An arginine stood on one of the target's helices, directly beside a tyrosine, offering a positive charge at the edge of an otherwise oily patch. The target was a SixA phosphatase family protein from Flammeovirgaceae, possibly a single domain of it, and its partner was an 85-residue minibinder. No binding measurements entered this account; every structure and every effect was computed.

The target sequence was: MKQVYLIRHAKAEKVFSGFSDFERTLSQKGIFDATRLGGALKQKKVHFDKLYFSPALRTTQTAELLQEQMSLSTGIMEEVPMIYNSSAASLYRFLCQLNDQENVVGIVGHNPALTHFLEFITCEEGIHFPTSGCVQVQFDVSGWEEIMQGLGEIKSMEGMG

The binder began as: DDDDDDDDDDELEEDEFFNSKIIRYFKKRFKSILKELEEAEDEDEEEEVREKLRELLREIREDVPERIMLPILSAFYILYKRRLR

Folding the sequences together gives this model.
């Protein structure tokens, strides 16, 4: 059995033209919401074998707040550059390549890729991923390379409403 | 090919949108794997077929252009959705 927690970064500050999108930091509301998400996941006793995150500052900060709230080891935190400009296809490919010893993983990323991937892998429609939203998807498979469209079952949602 | 129960679907408008003998090729291979899974008599036979499935999926991820990969997987979904019902 394999599980992925799909997590959209928390709310970031807006910047004027001339500033890098990559360097946008979390707003005060974003910090509060990411901290609250981490607390909720800790209370549910969620454990990650790996927490993967985009290198953008807003996704890194979101992942770090989750790490702090959930008391995650530094050894399970992994930055993955491809998540910054991902698509449903590239996220699918990334997930299929994971080590099968990793049974529960988190991915901190961006829309629209997260929404498109979620709709692809579960065949659910009309799901919107807000900032700090988290969707737990479970696959009844023995290995990550066996996942296919429609095999994902949504088991829980946090911050989606 | 002489027993082409699914070939009637190939005359639908989706052939115009997918533009691909390649999608048909992978669809037939997946259909064969699904049939072998149904016919497997023990865990060893099932694992042999699952390895064929893993190899097929790996080929799609590594060797097929990205723009065609999702359409192929969607064709697979339609096939196994039919068998689950």
């Amino acid at each position: 059995m394999k599980q992925v927690y799909l997590i959209r970064h928390a709310k970031a500050e807006k910047v004027f033209s001339g500033f890098s999108d990559f360097e946008r930091t979390l707003s005060q509301k974003g910090i509060f919401d990411a901290t609250r998400l981490g607390g909720a996941l800790k209370q549910k006793k969620v454990h990650f074998d790996k927490l993967y995150f985009s290198p953008a500052l807003r996704t890194t900060q979101t992942a770090e707040l989750l790490q702090e709230q959930m008391s995650l080891s530094t050894g399970i935190m992994e930055e993955v550059p491809m998540i910054y400009n991902s698509s449903a296809a590239s996220l699918y490919r990334f997930l299929c390549q994971l080590n099968d010893q990793e049974n529960v993983v988190g991915i901190v990323g961006h829309n629209p890729a997260l929404t498109h991937f979620l709709e692809f892998i579960t065949c659910e429609e009309g799901i919107h991923f807000p900032t700090s939203g988290c969707v737990q998807v479970q696959f009844d498979v023995s290995g990550w390379e066996e996942i296919m469209q429609g095999l994902g079952e949504i088991k829980s949602m946090e911050g989606m409403g | 090919d002489d027993d082409d129960d699914d070939d009637d679907d190939d005359e639908l408008e989706e052939d115009e949108f997918f533009n691909s003998k390649i999608i048909r090729y992978f669809k037939k291979r997946f259909k064969s794997i699904l049939k072998e899974l149904e016919e497997a008599e023990d865990e060893d036979e099932e694992e042999e077929v699952r390895e064929k499935l893993r190899e097929l999926l790996r080929e799609i991820r590594e060797d097929v252009p990205e723009r065609i990969m999702l359409p192929i997987l969607s064709a697979f979904y339609i096939l196994y959705k039919r068998r689950l019902r």

In the starting model, the binder's third and fourth helices and the loop between them lay across that pair, the target's Arg93 and Tyr92. The site continued over the target's Ala89, Cys96 and Phe120 to the acidic Glu145 and Glu146 and a loop running from Met148 to Leu151. This design was the initial running best.

The first variant carried E66L. The binder's Glu66, in the connecting loop, rested against the target's Ala89 and formed a salt bridge with Arg93. With leucine there, the binder's hold was predicted to loosen. The variant could not be placed reliably on the target, probably because a hydrocarbon side chain offered the arginine no countercharge.

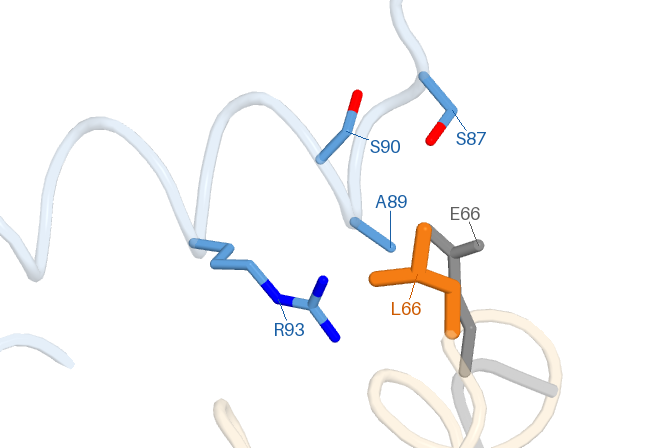
E66L near the target's Ala89 and Arg93, with the old side chain in gray, the new one in orange and target residues in blue. Only one of the repeated predictions is pictured each time, with dashes for its possible hydrogen bonds; the text counts only contacts that most of the models share.

R61I/E66L paired that mutation with one in the third helix. There the binder's Arg61 lay against the target's Tyr92 and Cys96, hydrogen-bonded to the backbone of Glu145, and used its own backbone to bond with Arg93. Predicted binding was far worse than that of the running best. No convincing complex emerged, plausibly because two polar anchors had gone at once.

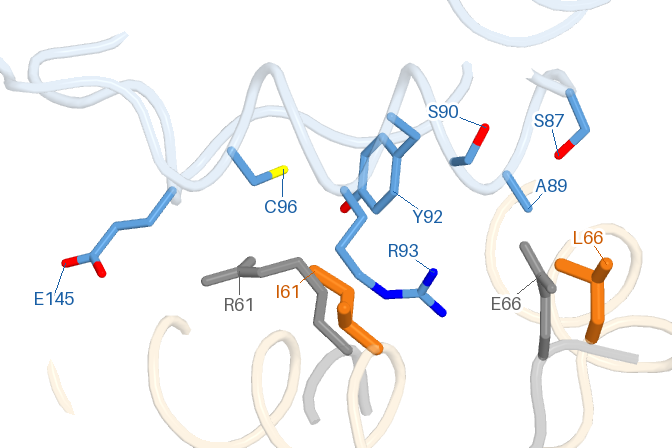
R61I/E66L laid onto the earlier design's pose, with the target's Tyr92, Arg93, Cys96 and Glu145.

R54S/Y80F changed two other binder residues. Arg54, in the third helix, touched the target's Glu145 and made a salt bridge with Glu146; Tyr80, in the fourth, met Met148 and Leu151 and hydrogen-bonded to the backbone of Gln149. The variant was expected to come out far behind the running best. Its position on the target was uncertain. Serine removed a charge and phenylalanine a hydroxyl, and either loss could have been responsible.

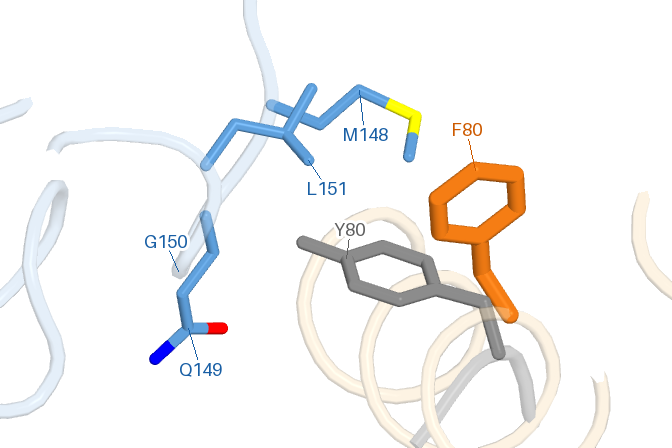
Y80F beside the target's Met148, Gln149 and Leu151.

R61I was then tried alone, replacing the arginine that spanned the target's Tyr92, Cys96 and Glu145. Computed affinity stood far below that of the running best, and no dependable binding mode was found. Isoleucine could not hydrogen-bond through its side chain, and the starting interface apparently had too little in reserve to absorb that loss.

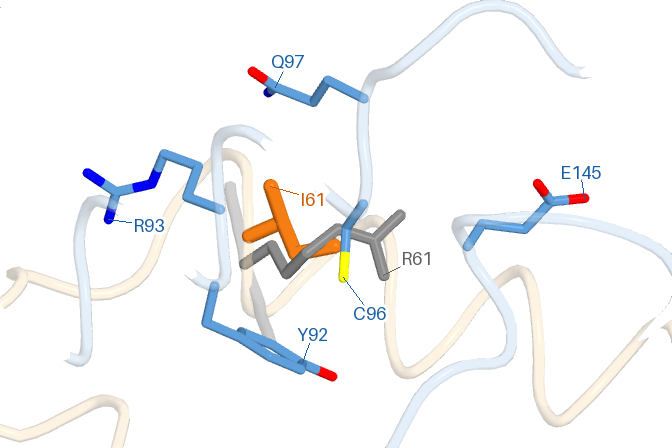
R61I with the target's Tyr92, Cys96 and Glu145.

R61F put an aromatic ring in place of the same arginine, with its contacts to the target's Tyr92 and Cys96 and its bond to Glu145. The modelled hold on the target weakened greatly. Again the binder had no well-defined placement, suggesting that greater nonpolar bulk was no substitute for the arginine's flexibility and polar tip.

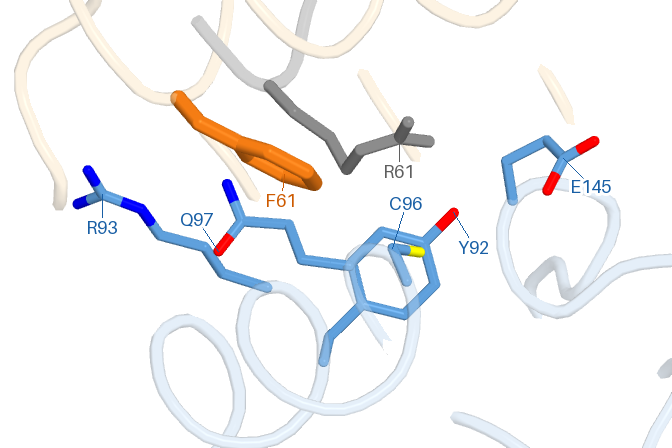
R61F with the target's Tyr92, Arg93, Cys96 and Glu145.

M69L altered the fourth helix, where the binder's Met69 nestled among the target's Ala89, Tyr92 and Arg93. Binding was predicted to be worse than that of the running best. The model gave no trustworthy contacts to inspect. Branched leucine may have fitted less easily than pliable methionine in the interface as it then stood.

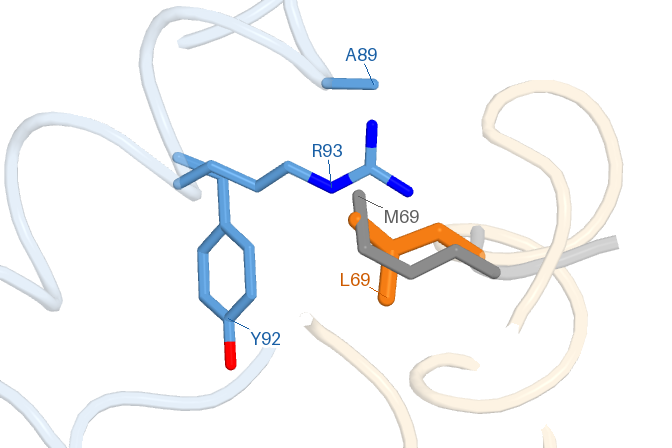
M69L among the target's Ala89, Tyr92 and Arg93.

E66D shortened the loop glutamate that touched the target's Ala89 and paired with Arg93. In the predictions, this variant came out ahead of the running best. Asp66 kept both interactions, and the backbone of the binder's Val64 gained a hydrogen bond to Arg93, although the backbone of its Ser74 lost one to the target's Gln149. The shorter acid probably drew the loop closer around the arginine. E66D was carried forward.

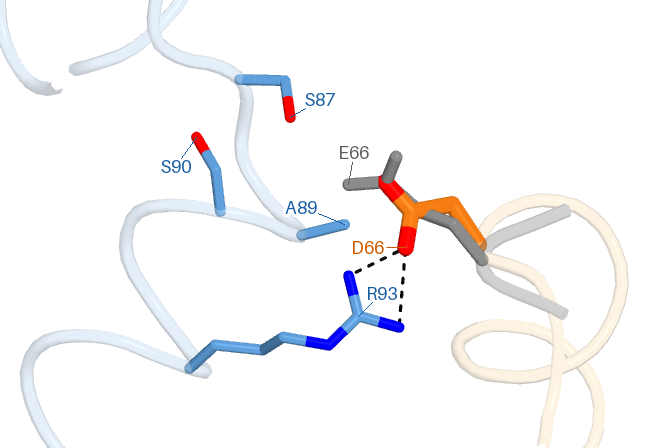
E66D with the target's Ser87, Ala89, Ser90 and Arg93.

On that background, Y80W enlarged the binder's Tyr80, which now leaned only on the target's Leu151. Predicted affinity fell below that of the running best. Tryptophan merely grazed Leu151, and although Ser74 of the binder recovered its backbone bond to Gln149, this did not compensate. The wider ring seemed poorly shaped for this edge of the site, and Tyr80 stayed.

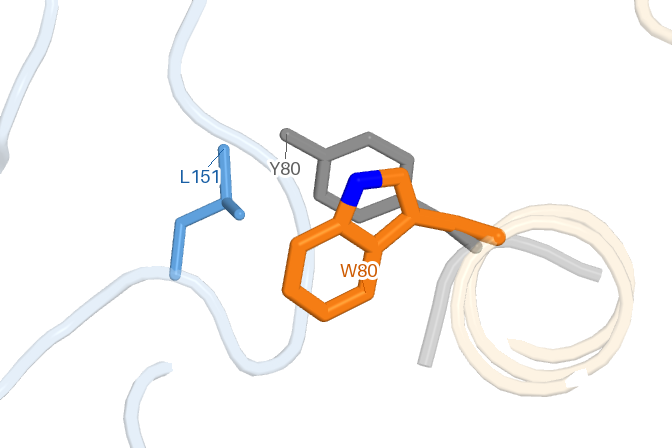
Y80W beside the target's Leu151.

R61I was next made in the presence of Asp66. Here the binder's Arg61 touched the target's Tyr92, Arg93 and Cys96, and held Glu145 by both a salt bridge and a hydrogen bond to its backbone. With isoleucine, the hold was predicted to loosen. Ile61 kept the contacts along the target helix and the backbone bond to Arg93, and added Gln97, while the binder's Phe76 reached Met148. The links from position 61 to Glu145 were gone, however, and the extra packing apparently did not repay them.

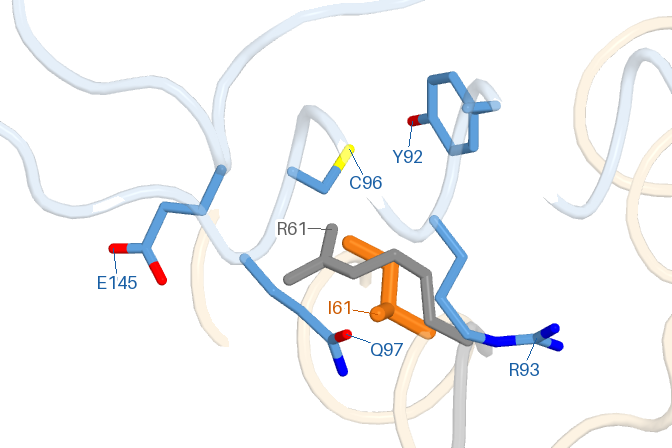
R61I in the Asp66 design, with the target's Tyr92, Cys96, Gln97 and Glu145.

R61I/L73M combined the same exchange with a mutation of the binder's Leu73, which sat in the fourth helix against the target's Tyr92 and Phe120. Modelled binding was better than that of the running best. Ile61 made the same contacts as in the previous variant, while Met73 kept both aromatic partners and extended to Met148. The binder's Tyr80 also regained Met148 and its bond to the Gln149 backbone, and Ser74 its backbone bond to Gln149.

Only L73M separated this variant from the previous one, so the methionine made the difference, probably by bridging the aromatic patch and the Met148 loop. Whether it would have done as well alongside Arg61 was not tested. Both mutations joined the running best.

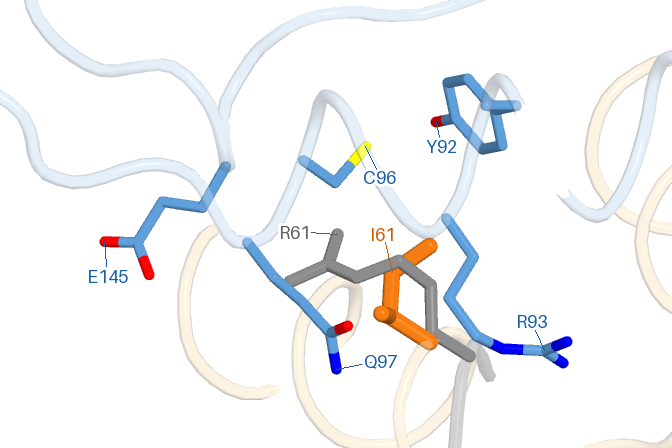
R61I, from the R61I/L73M variant, with the target's Tyr92, Arg93, Cys96 and Gln97.

D66L replaced the binder's aspartate, still in contact with the target's Ala89 and salt-bridged to Arg93. The calculation put it far behind the running best, with no credible docked arrangement. Leucine is close to aspartate in shape, so the missing charge was the likely cause, as it had been with E66L.

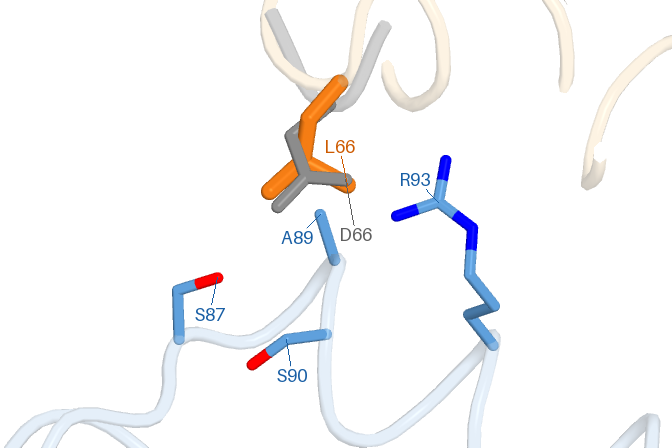
D66L laid onto the earlier design's pose, near the target's Ala89 and Arg93.

I61A/L70S trimmed two nonpolar binder residues: Ile61, which covered the target's Tyr92, Arg93, Cys96 and Gln97, and Leu70 of the fourth helix, which met Ala88, Ala89 and Phe120. Expected affinity dropped far below that of the running best. The binder found no settled position. Both mutations presumably left hydrophobic surface uncovered, though their shares could not be separated.

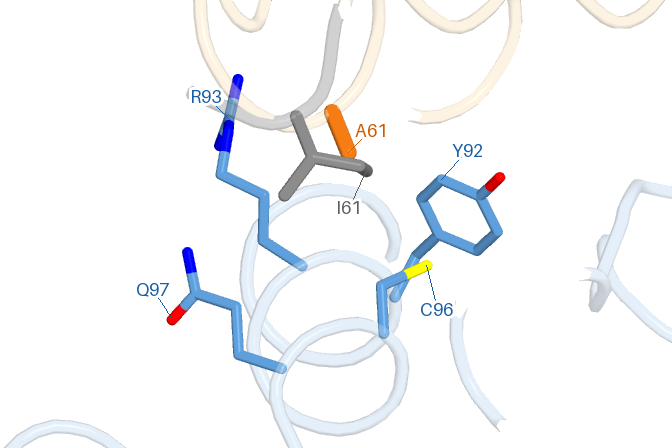
I61A with the target's Tyr92, Arg93, Cys96 and Gln97.

F30V/I61E/P65E/M73S ranged more widely over the binder. Phe30, in the second helix, touched the target's Met148; Ile61 lay along the Tyr92 helix; Pro65, in the loop, just brushed Arg93; and Met73 linked Tyr92, Phe120 and Met148. Together, these mutations were predicted to loosen the hold severely. No reliable complex was obtained. Much nonpolar bulk had been removed and an acid introduced near the target's Glu145, but no single mutation could be blamed.

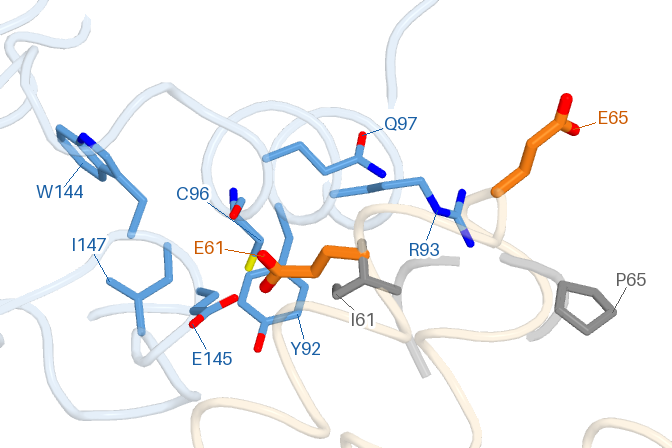
I61E and P65E laid onto the earlier design's pose, near the target's Tyr92, Arg93, Trp144 and Glu145.

L57Q changed a leucine in the binder's third helix that pressed against the target's Glu146 and Met148. Computed binding was far worse than that of the running best, and the geometry of the complex was left unresolved. A polar amide was probably a poor neighbor for the methionine, and it may also have disturbed the binder's own helix packing.

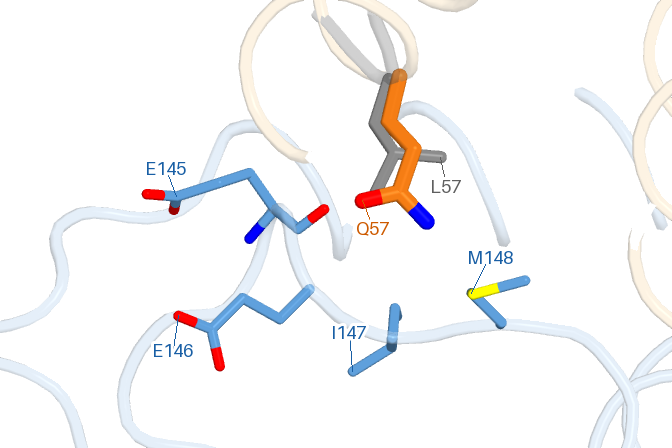
L57Q beside the target's Glu146, Ile147 and Met148.

P65L replaced the binder's loop proline, whose only contact was a glancing one with the target's Arg93. This variant was predicted to finish far behind the running best, without a definite placement. So small a contact did not explain the result. Proline's rigid backbone may have held the neighboring Val64 and Asp66 in position for the arginine.

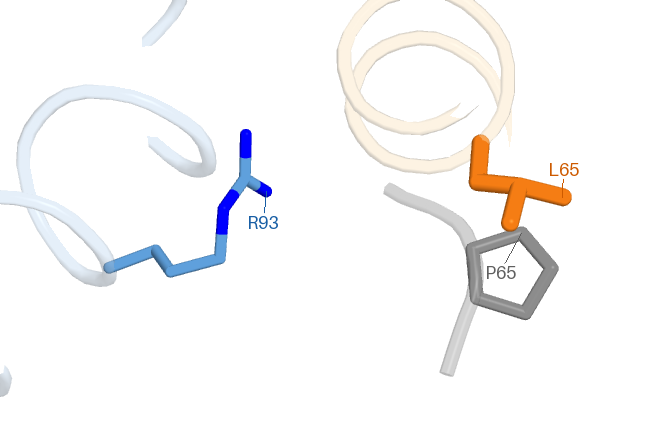
P65L near the target's Arg93.

D1N/D3A/M69L/Y80R altered the binder's acidic N-terminal tail and its fourth helix. Asp1 and Asp3 had no lasting contact with the target, Met69 lay among Ala89, Tyr92 and Arg93, and Tyr80 touched Met148 and bonded to the Gln149 backbone. Predicted affinity stood above that of the running best. The new tail residues remained uninvolved, Leu69 kept the methionine's partners, and Arg80 preserved the tyrosine's interactions while adding Leu151.

Arginine's long stem and hydrogen-bonding tip may have suited that loop, and the mutations also made an acidic binder less negative. None was isolated on this background, however, and M69L alone had been unfavorable in the starting design. All four were carried forward.

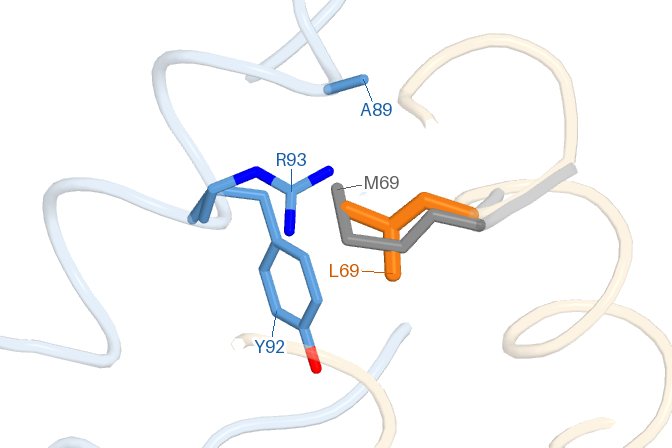
M69L, from the D1N/D3A/M69L/Y80R variant, among the target's Ala89, Tyr92 and Arg93.

I61Y exchanged the binder's isoleucine, seated against the target's Tyr92, Arg93, Cys96 and Gln97, for a larger, polar ring. The hold was predicted to slacken. Tyr61 retained Cys96, Gln97 and the backbone bond to Arg93 and gained a hydrogen bond to Glu145, but it no longer packed against Tyr92 or Arg93. The binder's Leu69 also lost Ala89, its Leu70 lost Ala88, and its Ser74 lost a bond to Gln149. The ring seemed to have levered the fourth helix out of place, and Ile61 was kept.

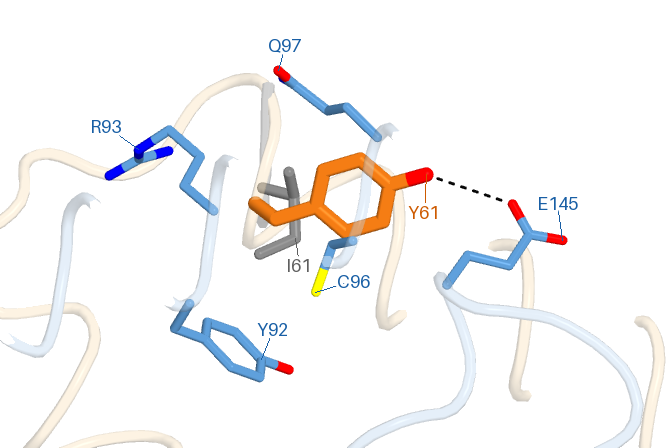
I61Y with the target's Tyr92, Cys96, Gln97 and Glu145.

The best design overall therefore carried D1N/D3A/R61I/E66D/M69L/L73M/Y80R. It was predicted to bind far better than the starting design, and its interface was modelled with confidence.

Its sequence was: NDADDDDDDDELEEDEFFNSKIIRYFKKRFKSILKELEEAEDEDEEEEVREKLRELLREIIEDVPDRILLPIMSAFYILRKRRLR

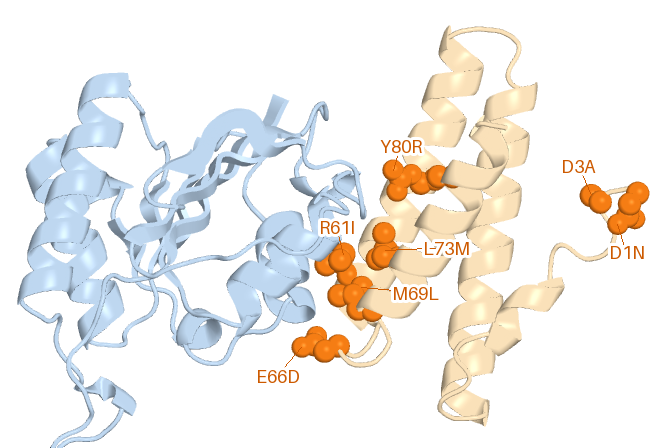
The whole final complex, with the target in pale blue, the binder in pale orange and the side chains that differ from the start as orange spheres.

For this target, the predictions favored an acid at binder position 66 to meet Arg93, aspartate more than glutamate, with Pro65 retained beside it. They favored a nonpolar center, with the binder's Leu57 against Met148 and a methionine at 73 reaching Tyr92, Phe120 and Met148. Position 61 took either arginine, which engaged the target's Glu145, or isoleucine supported by Met73. The binder's Phe30, Leu70 and Tyr77 completed the packing, though none was varied alone, and the choice between methionine and leucine at 69 appeared to depend on the accompanying mutations.

At the margins, the best model kept the binder's Arg54 and Arg58 against the target's Glu146 and Glu145, its Ser74 bonded to Gln149, and a long hydrogen-bond donor at 80 for the Gln149 backbone. The predictions argued against leucine at 65 or 66, aromatic rings at 61, tryptophan at 80, and small or polar replacements in the nonpolar center.